# Reading a nanobody's interface with a bacterial NUDIX hydrolase

The starting design is a nanobody that sits across a helix and the neighboring strands of its target, a bacterial NUDIX hydrolase. All structures here are models, and computation, not experiment, decides whether a change strengthens binding, weakens it or leaves it alone.

Target sequence: MAADHDPGALILAAGGIIEKASATGPLVALVFREGHNNQWSLPKGKQDPGETLLETACREVEEETGCRVRLTGFGGVTHYYHGRLPKVVLYWRMALVEDGNFTPSDEVQAVSWLPPAKAAARVAHEDERQLLCKIYKLKAQG

Starting nanobody: QVQLVESGGGLVQAEGSLRLSCLVSGDVLNIIMMGWYRQAPGKQREFVARISNSGVINYADSVRGRFTISKDNSKKTLYLQMGSLQPEDTAVYYCRLWTWNEYWGQGTQVTVSS

In silico complex, binder last:
Amino acid sequence: MAADHDPGALILAAGGIIEKASATGPLVALVFREGHNNQWSLPKGKQDPGETLLETACREVEEETGCRVRLTGFGGVTHYYHGRLPKVVLYWRMALVEDGNFTPSDEVQAVSWLPPAKAAARVAHEDERQLLCKIYKLKAQG
Amino acid sequence: QVQLVESGGGLVQAEGSLRLSCLVSGDVLNIIMMGWYRQAPGKQREFVARISNSGVINYADSVRGRFTISKDNSKKTLYLQMGSLQPEDTAVYYCRLWTWNEYWGQGTQVTVSS
């Protein structure tokens, strides 16, 4: 049914910008995806049937990072192509509650905690970089 | 203001069954998900099962087919029906409620003897 470049075809996904405190300032979680051309990205995943996008964000963050989190706000939206289909990702801001058991999966092989500037430099997708830059520049101008 | 109280734990023989309950007290708005987690001695807390406000259910692979999560909104209660219990299911089981805040119960002990 769906074709590559169908204007009505769209991948909906959601994820999180997870922050934890450290002695040198906040750290943000990134995940490594070998099956996506060895890319670092924010944790996120496709909406399951019946979910709201907020439910997707909470589920995917926990599944991909093993972390327990609480919501702190809305982070923003990114879009880019995944293959030939446009993909829109909604991100919520989150705070780490409990660092859990990360276990590599077919989708995610590693988790890394980085200062925001390094995380923005590491993510493969330009929209994710811009989102991180916007969020953490606003905190720095306080 | 919001409290979660687990009950229904205890000692059971292998292959036995237990039903855990989690009573939610207080006014809770904007529920995202409810779920069960467990912690065995010397291990980190791990996911067991969750049910979203929209009714989407997920299980950990280790319990799929043996455990059933459900909820009763009129009683403000979350349930976990545990069947075919094995010694490795021994743990403290915690109820979790996700809203914009996060709430945990105090836990209930489940011990499965071989």

Residues are numbered sequentially along each chain, not by an antibody scheme. The nanobody's CDR1 and CDR2 loops meet the target helix carrying Glu55, Cys58 and Glu62, and CDR2 also reaches the loop before it. CDR3 spans the helix and the target strand from Arg68 to Gly73, with framework residues alongside. Each step makes a change to the template, meaning the best design so far.

## CDR2 at the start of the helix

Q: In step 1, what does Asn53Gly do? The nanobody's Asn53 hydrogen-bonds to target Glu55 through its backbone.

A: The change is predicted to be neutral, and the template stays. Gly53 keeps the bond, which needs no side chain, while a few CDR3 contacts shift.

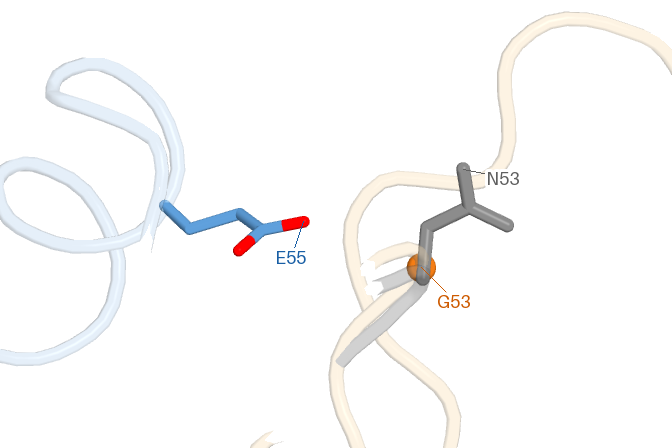
Asn53Gly beside target Glu55, with the old side chain in gray, the new residue in orange and the target in blue. Each close-up shows one of several predicted models, with close polar atoms joined by dashes; the text counts only contacts that most of the models share.

Q: Val56 of CDR2 rests against the target loop at Gly50 and Glu51. How does Val56Tyr fare in step 2?

A: Predicted affinity falls, so valine stays. The variant has no reliable modelled placement, but a large aromatic ring may be hard to fit so close to the loop's backbone.

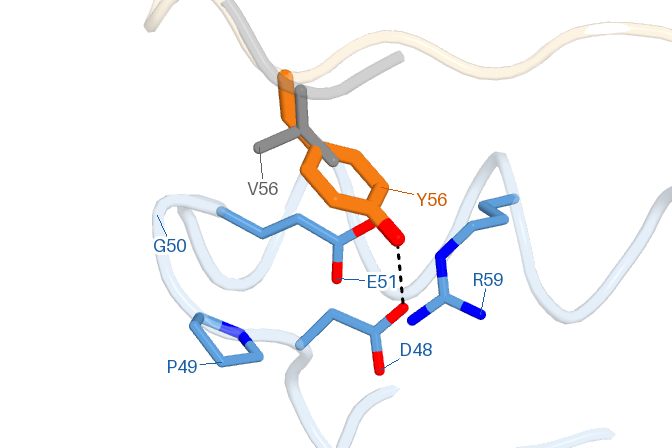
Val56Tyr with target Asp48, Pro49, Gly50, Glu51 and Arg59.

## CDR3 between helix and strand

Q: Step 3 is Trp98Leu, at a CDR3 position that leans on target Glu62. What follows?

A: The modelled interaction gets much stronger, and this variant becomes the template. Leu98 touches target Cys58. Elsewhere, the nanobody's Arg50 gains a salt bridge to target Glu62, and its Trp100 gains a backbone-to-backbone hydrogen bond with target Leu71 and contact with target Trp92. A close approach of like charges, nanobody Arg96 and target Arg68, also disappears. Plausibly, removing the bulky ring lets the surrounding residues settle against the target.

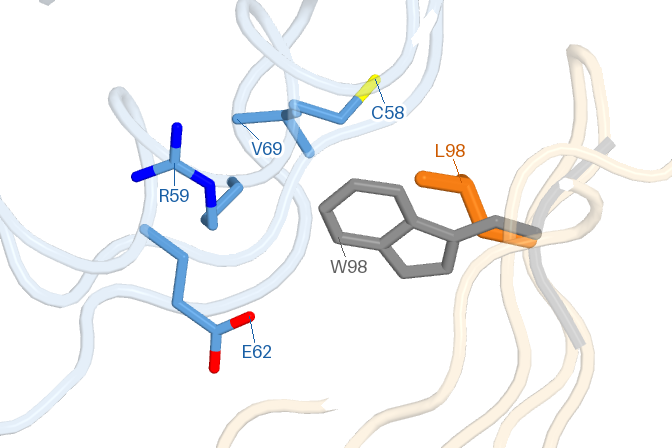
Trp98Leu among target Cys58, Arg59, Glu62 and Val69.

## CDR2 around target Glu55

Q: The nanobody's Ser54 hydrogen-bonds to target Glu55 with both backbone and side chain. What does Ser54Asn do in step 4?

A: It is computed to be strongly unfavorable and is dropped. No dependable bound structure emerges. Asparagine can also donate hydrogen bonds, but its longer amide probably cannot reproduce the geometry of serine's short hydroxyl.

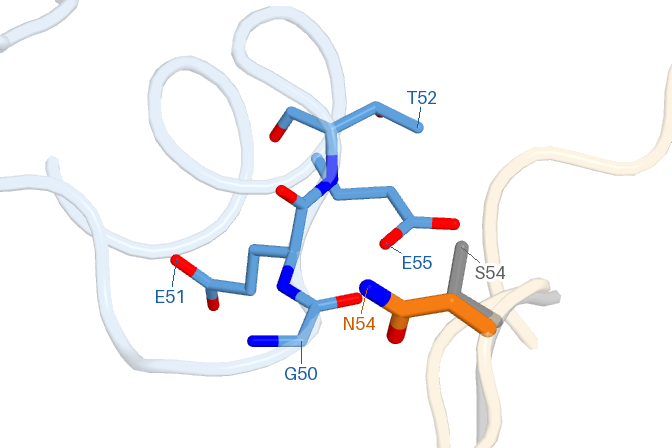
Ser54Asn overlaid on the template's pose, with target Gly50, Glu51, Thr52 and Glu55.

Q: Step 5 returns to the nanobody's Asn53, whose backbone bonds to target Glu55. What about Asn53Asp?

A: Predicted affinity falls sharply, and asparagine stays. The backbone bond survives, but nanobody Arg45 loses its backbone hydrogen bond to target Arg68 and its salt bridge to target Glu98, while nanobody Trp100 leaves target Trp92. A negative charge next to Glu55 is likely repelled, which could shift the whole nanobody.

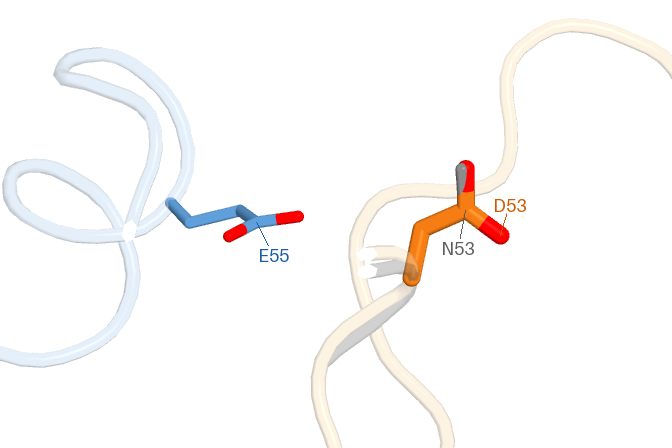
Asn53Asp beside target Glu55.

Q: In step 6, how does Val56Thr affect the CDR2 residue lying against target Gly50 and Glu51?

A: The change is predicted to be highly deleterious and is set aside. How this variant sits is uncertain. Threonine has nearly valine's shape, with a hydroxyl replacing a methyl group, so this result and the tyrosine one suggest a spot suited to something both compact and nonpolar.

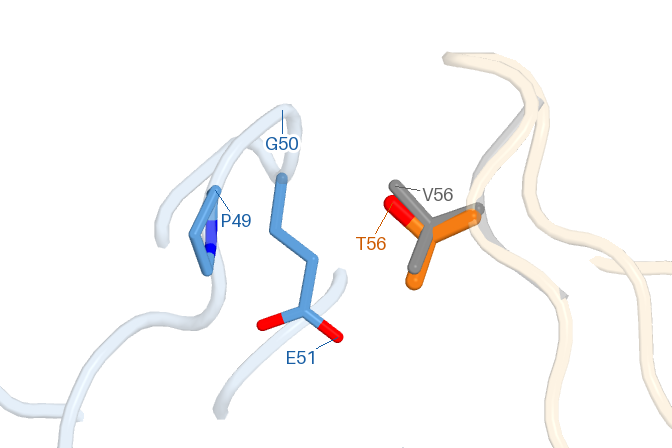
Val56Thr overlaid on the template's pose, with target Pro49, Gly50 and Glu51.

## CDR3 along the strands

Q: The nanobody's Thr99 only grazes target Leu71. What comes of Thr99Val in step 7?

A: The modelled interaction gets much weaker, so threonine remains. Val99 is just as marginal a contact, and the only addition is nanobody Met33 meeting target Arg59. The contacts do not explain this result.

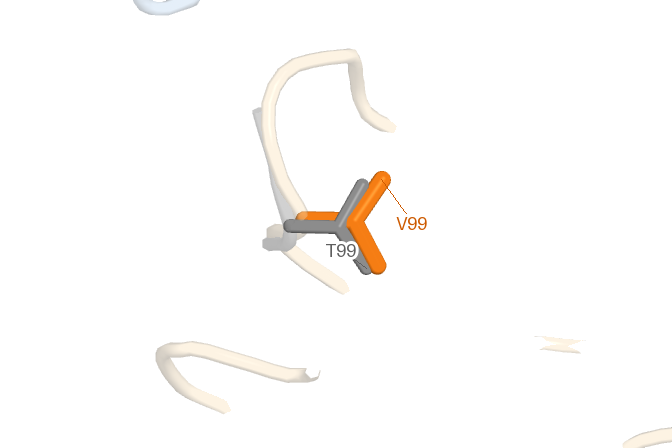
Thr99Val, with no target residue near enough to be drawn.

Q: Step 8 is Glu102Met, where the CDR3 glutamate lies against target Val97. Which way does it go?

A: Predicted affinity falls steeply, and the template is unchanged. Methionine might seem a natural partner for valine, but the variant finds no convincing position. The glutamate's charge may matter, since the target's Arg68 and Arg70 are nearby.

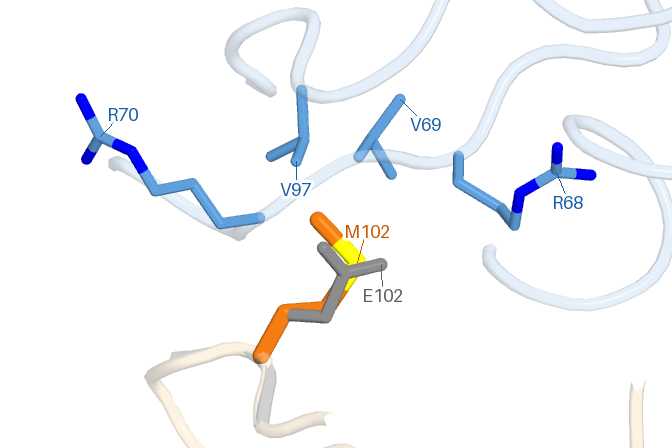
Glu102Met overlaid on the template's pose, with target Arg68, Val69, Arg70 and Val97.

Q: The nanobody's Arg96 forms a salt bridge with target Glu62, touches target Arg68 and hydrogen-bonds to the backbone of target Val69. What does Arg96Ala do in step 9?

A: It is computed to be very unfavorable, and arginine is retained. Ala96 makes no lasting contact with the target. Nanobody Glu102 gains a salt bridge to target Arg68, but nanobody Tyr37 and Arg45 lose contacts with that residue, and nanobody Trp100 parts from target Trp92. Arginine's reach and charge appear to tie the nanobody to helix and strand at once.

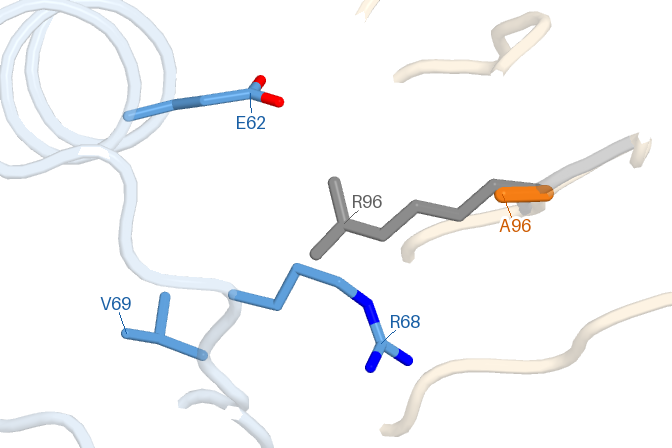
Arg96Ala with target Glu62, Arg68 and Val69.

Q: Leu98 of CDR3 sits against target Cys58. How does Leu98Ile compare in step 10?

A: The modelled interaction is far weaker, so leucine stays. The variant's contacts cannot be read with confidence. Isoleucine is the same size but branches at the beta carbon, next to the backbone, where there may be little room.

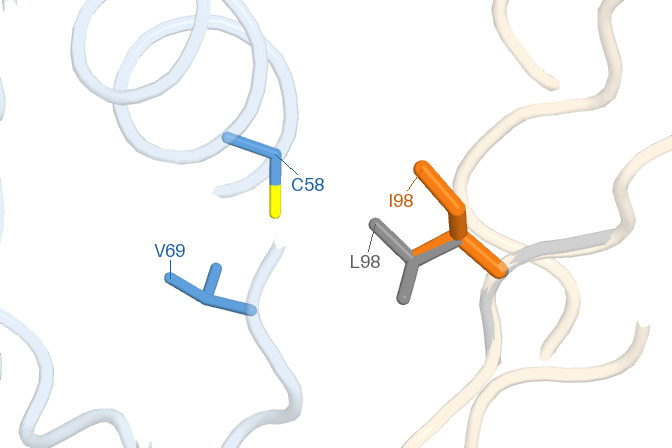
Leu98Ile with target Cys58 and Val69.

## The face of the helix

Q: Step 11 makes Ser54His in CDR2, replacing a serine whose backbone and hydroxyl both bond to target Glu55. What is the effect?

A: Histidine is predicted to be strongly deleterious and is not adopted. The bound arrangement is unresolved. As with asparagine, a larger polar group seems a poor substitute for a small hydroxyl beside the glutamate.

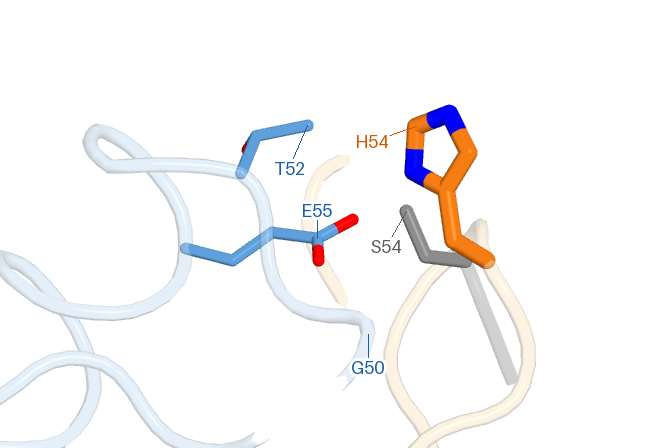
Ser54His with target Gly50, Thr52 and Glu55.

Q: Ile32 in CDR1 nestles among target Leu54, Glu55, Cys58 and Leu71. What happens with Ile32Tyr in step 12?

A: Predicted affinity falls a long way, and isoleucine stays. There is no trustworthy pose to inspect, but tyrosine's rigid ring and polar tip probably fit badly in this largely nonpolar patch.

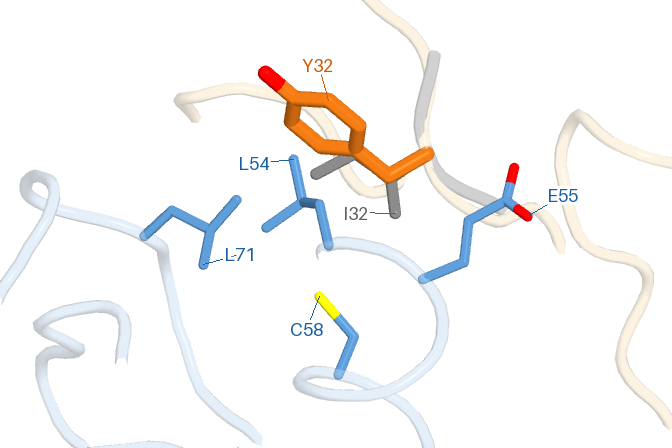
Ile32Tyr among target Leu54, Glu55, Cys58 and Leu71.

Q: In step 13, what does Leu98Gln do where the nanobody's leucine meets target Cys58?

A: The change is predicted to be beneficial, and the variant becomes the template. Gln98 still touches Cys58. The other contacts do not explain the gain: nanobody Ile32, Met33 and Tyr37 lose touch with target Leu71, Cys58 and Arg68 respectively, and the charges of nanobody Arg96 and target Arg68 draw close again. Shape offers one reading. Glutamine and leucine are both smaller than tryptophan and lack isoleucine's beta branch, and a polar tip may suit the charged surroundings.

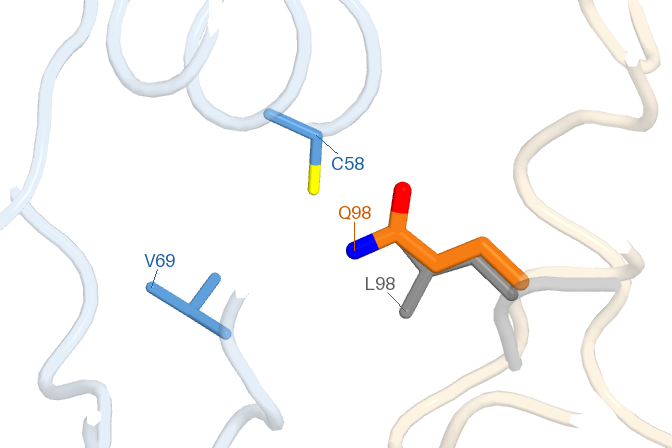
Leu98Gln with target Cys58 and Val69.

Q: The nanobody's Ile32 now contacts target Leu54, Glu55 and Cys58. How does Ile32Val fare in step 14?

A: It is computed to be unfavorable and is left behind. Val32 reaches the same residues, but with one carbon fewer it presumably fills the space less completely.

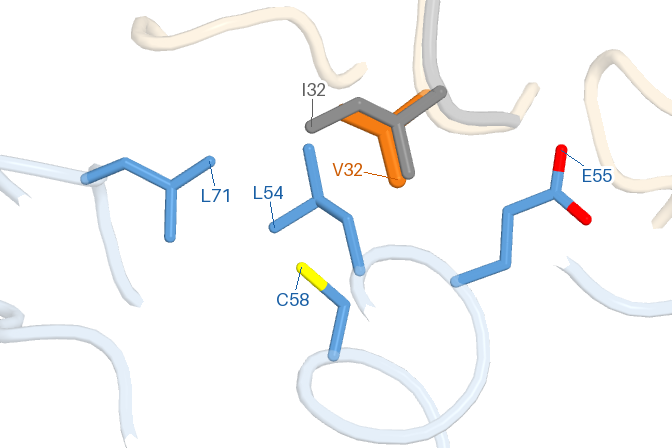
Ile32Val among target Leu54, Glu55, Cys58 and Leu71.

Q: Step 15 is Ile32Ala, at the same CDR1 contact with target Leu54, Glu55 and Cys58. What results?

A: The modelled interaction gets much weaker, and the template keeps isoleucine. This variant cannot be placed reliably. The series suggests a close size requirement, with valine somewhat short, alanine far too short and tyrosine too large.

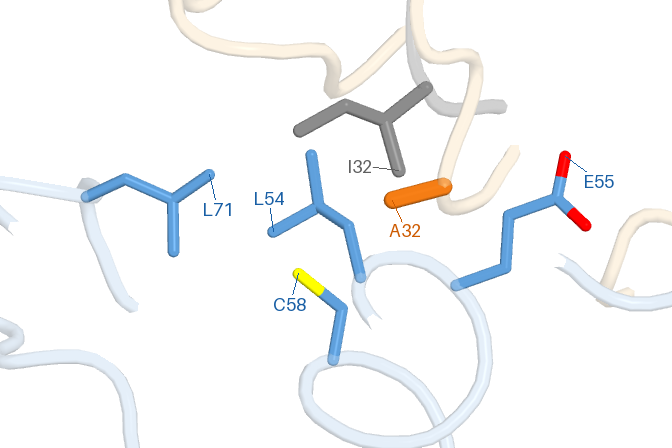
Ile32Ala among target Leu54, Glu55, Cys58 and Leu71.

Q: The backbone of nanobody Asn53 still bonds to target Glu55. What does Asn53Gly do in step 16, on the template carrying Gln98?

A: Predicted affinity is about the same, so the template stands. Gly53 preserves the backbone bond, while target Cys58 trades contact with nanobody Gln98 for nanobody Met33. The asparagine side chain again looks dispensable, although the aspartate result suggests that charge here matters.

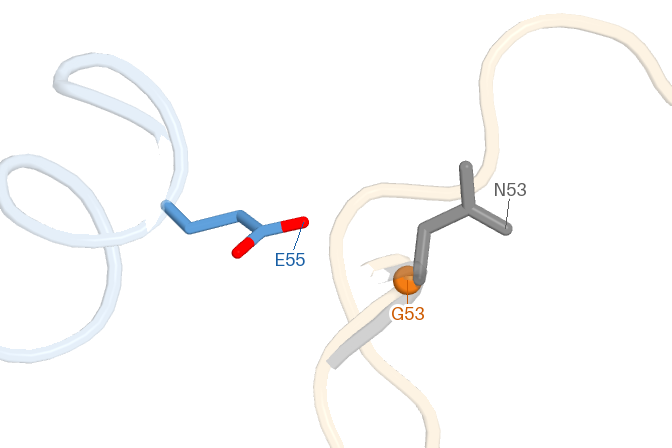
Asn53Gly beside target Glu55.

## CDR3 beside target Arg68

Q: In the current template, nanobody Glu102 forms a salt bridge with target Arg68. What does Glu102Thr do in step 17?

A: It is predicted to be highly deleterious, and glutamate stays. The model settles on no clear arrangement. Threonine, like methionine, is uncharged, so both results point toward a need for negative charge near Arg68.

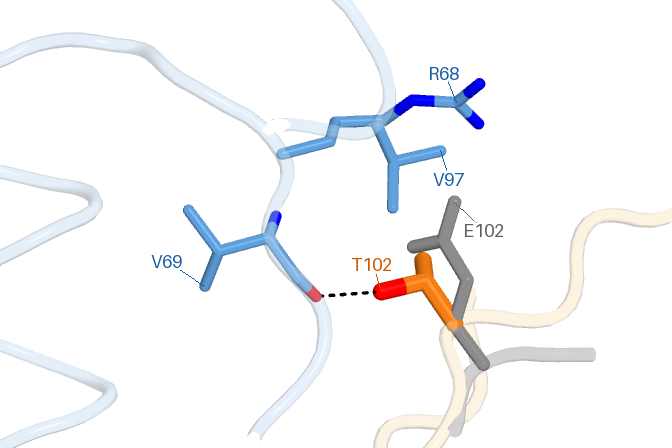
Glu102Thr with target Arg68, Val69 and Val97.

## The interface as a whole

The best design is the template from step 13. It differs from the start only by Trp98Gln, reached by way of leucine, and its modelled interaction is much stronger, with a confidently predicted interface.

Final nanobody: QVQLVESGGGLVQAEGSLRLSCLVSGDVLNIIMMGWYRQAPGKQREFVARISNSGVINYADSVRGRFTISKDNSKKTLYLQMGSLQPEDTAVYYCRLQTWNEYWGQGTQVTVSS

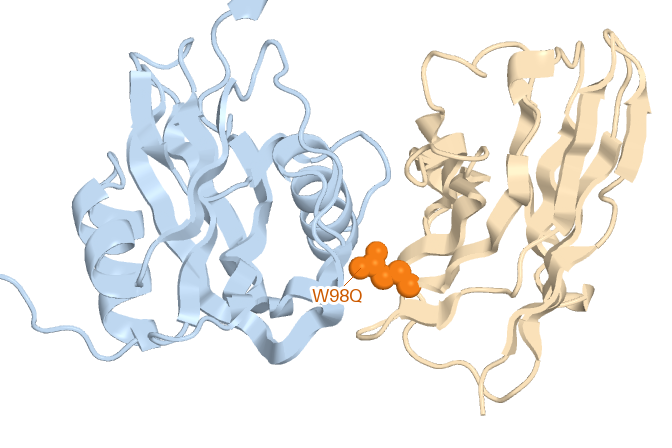
The whole final complex, with the target in pale blue, the nanobody in pale orange and the side chain changed by Trp98Gln as orange spheres.

At the start of the target helix, the predictions favor hydrogen bonds to Glu55 from the nanobody's Ser52, Ser54 and the backbone at position 53. Position 54 does best as a small serine, while 53 accepts asparagine or glycine. On either side, they favor well-fitted nonpolar side chains: valine at nanobody position 56 against the loop, and isoleucine at 32 against the helix.

Farther along, the predicted interface relies on complementary charges. Nanobody Arg50 and Arg96 pair with the target's acidic patch at Glu62 and Glu63, and nanobody Glu102 pairs with target Arg68. Nanobody Trp100 lies along the strand, although it, Arg50 and Ser52 are never varied. Facing target Cys58, position 98 favors a medium side chain without a beta branch, with glutamine ahead of leucine.

In the nanobody, the predictions argue against aromatic bulk at 32, 54, 56 or 98, a shorter side chain at 32, an acid at 53 and a polar swap at 56. They also favor keeping the charges at 96 and 102, and keeping threonine over valine at 99, even though it has so little direct contact with the target.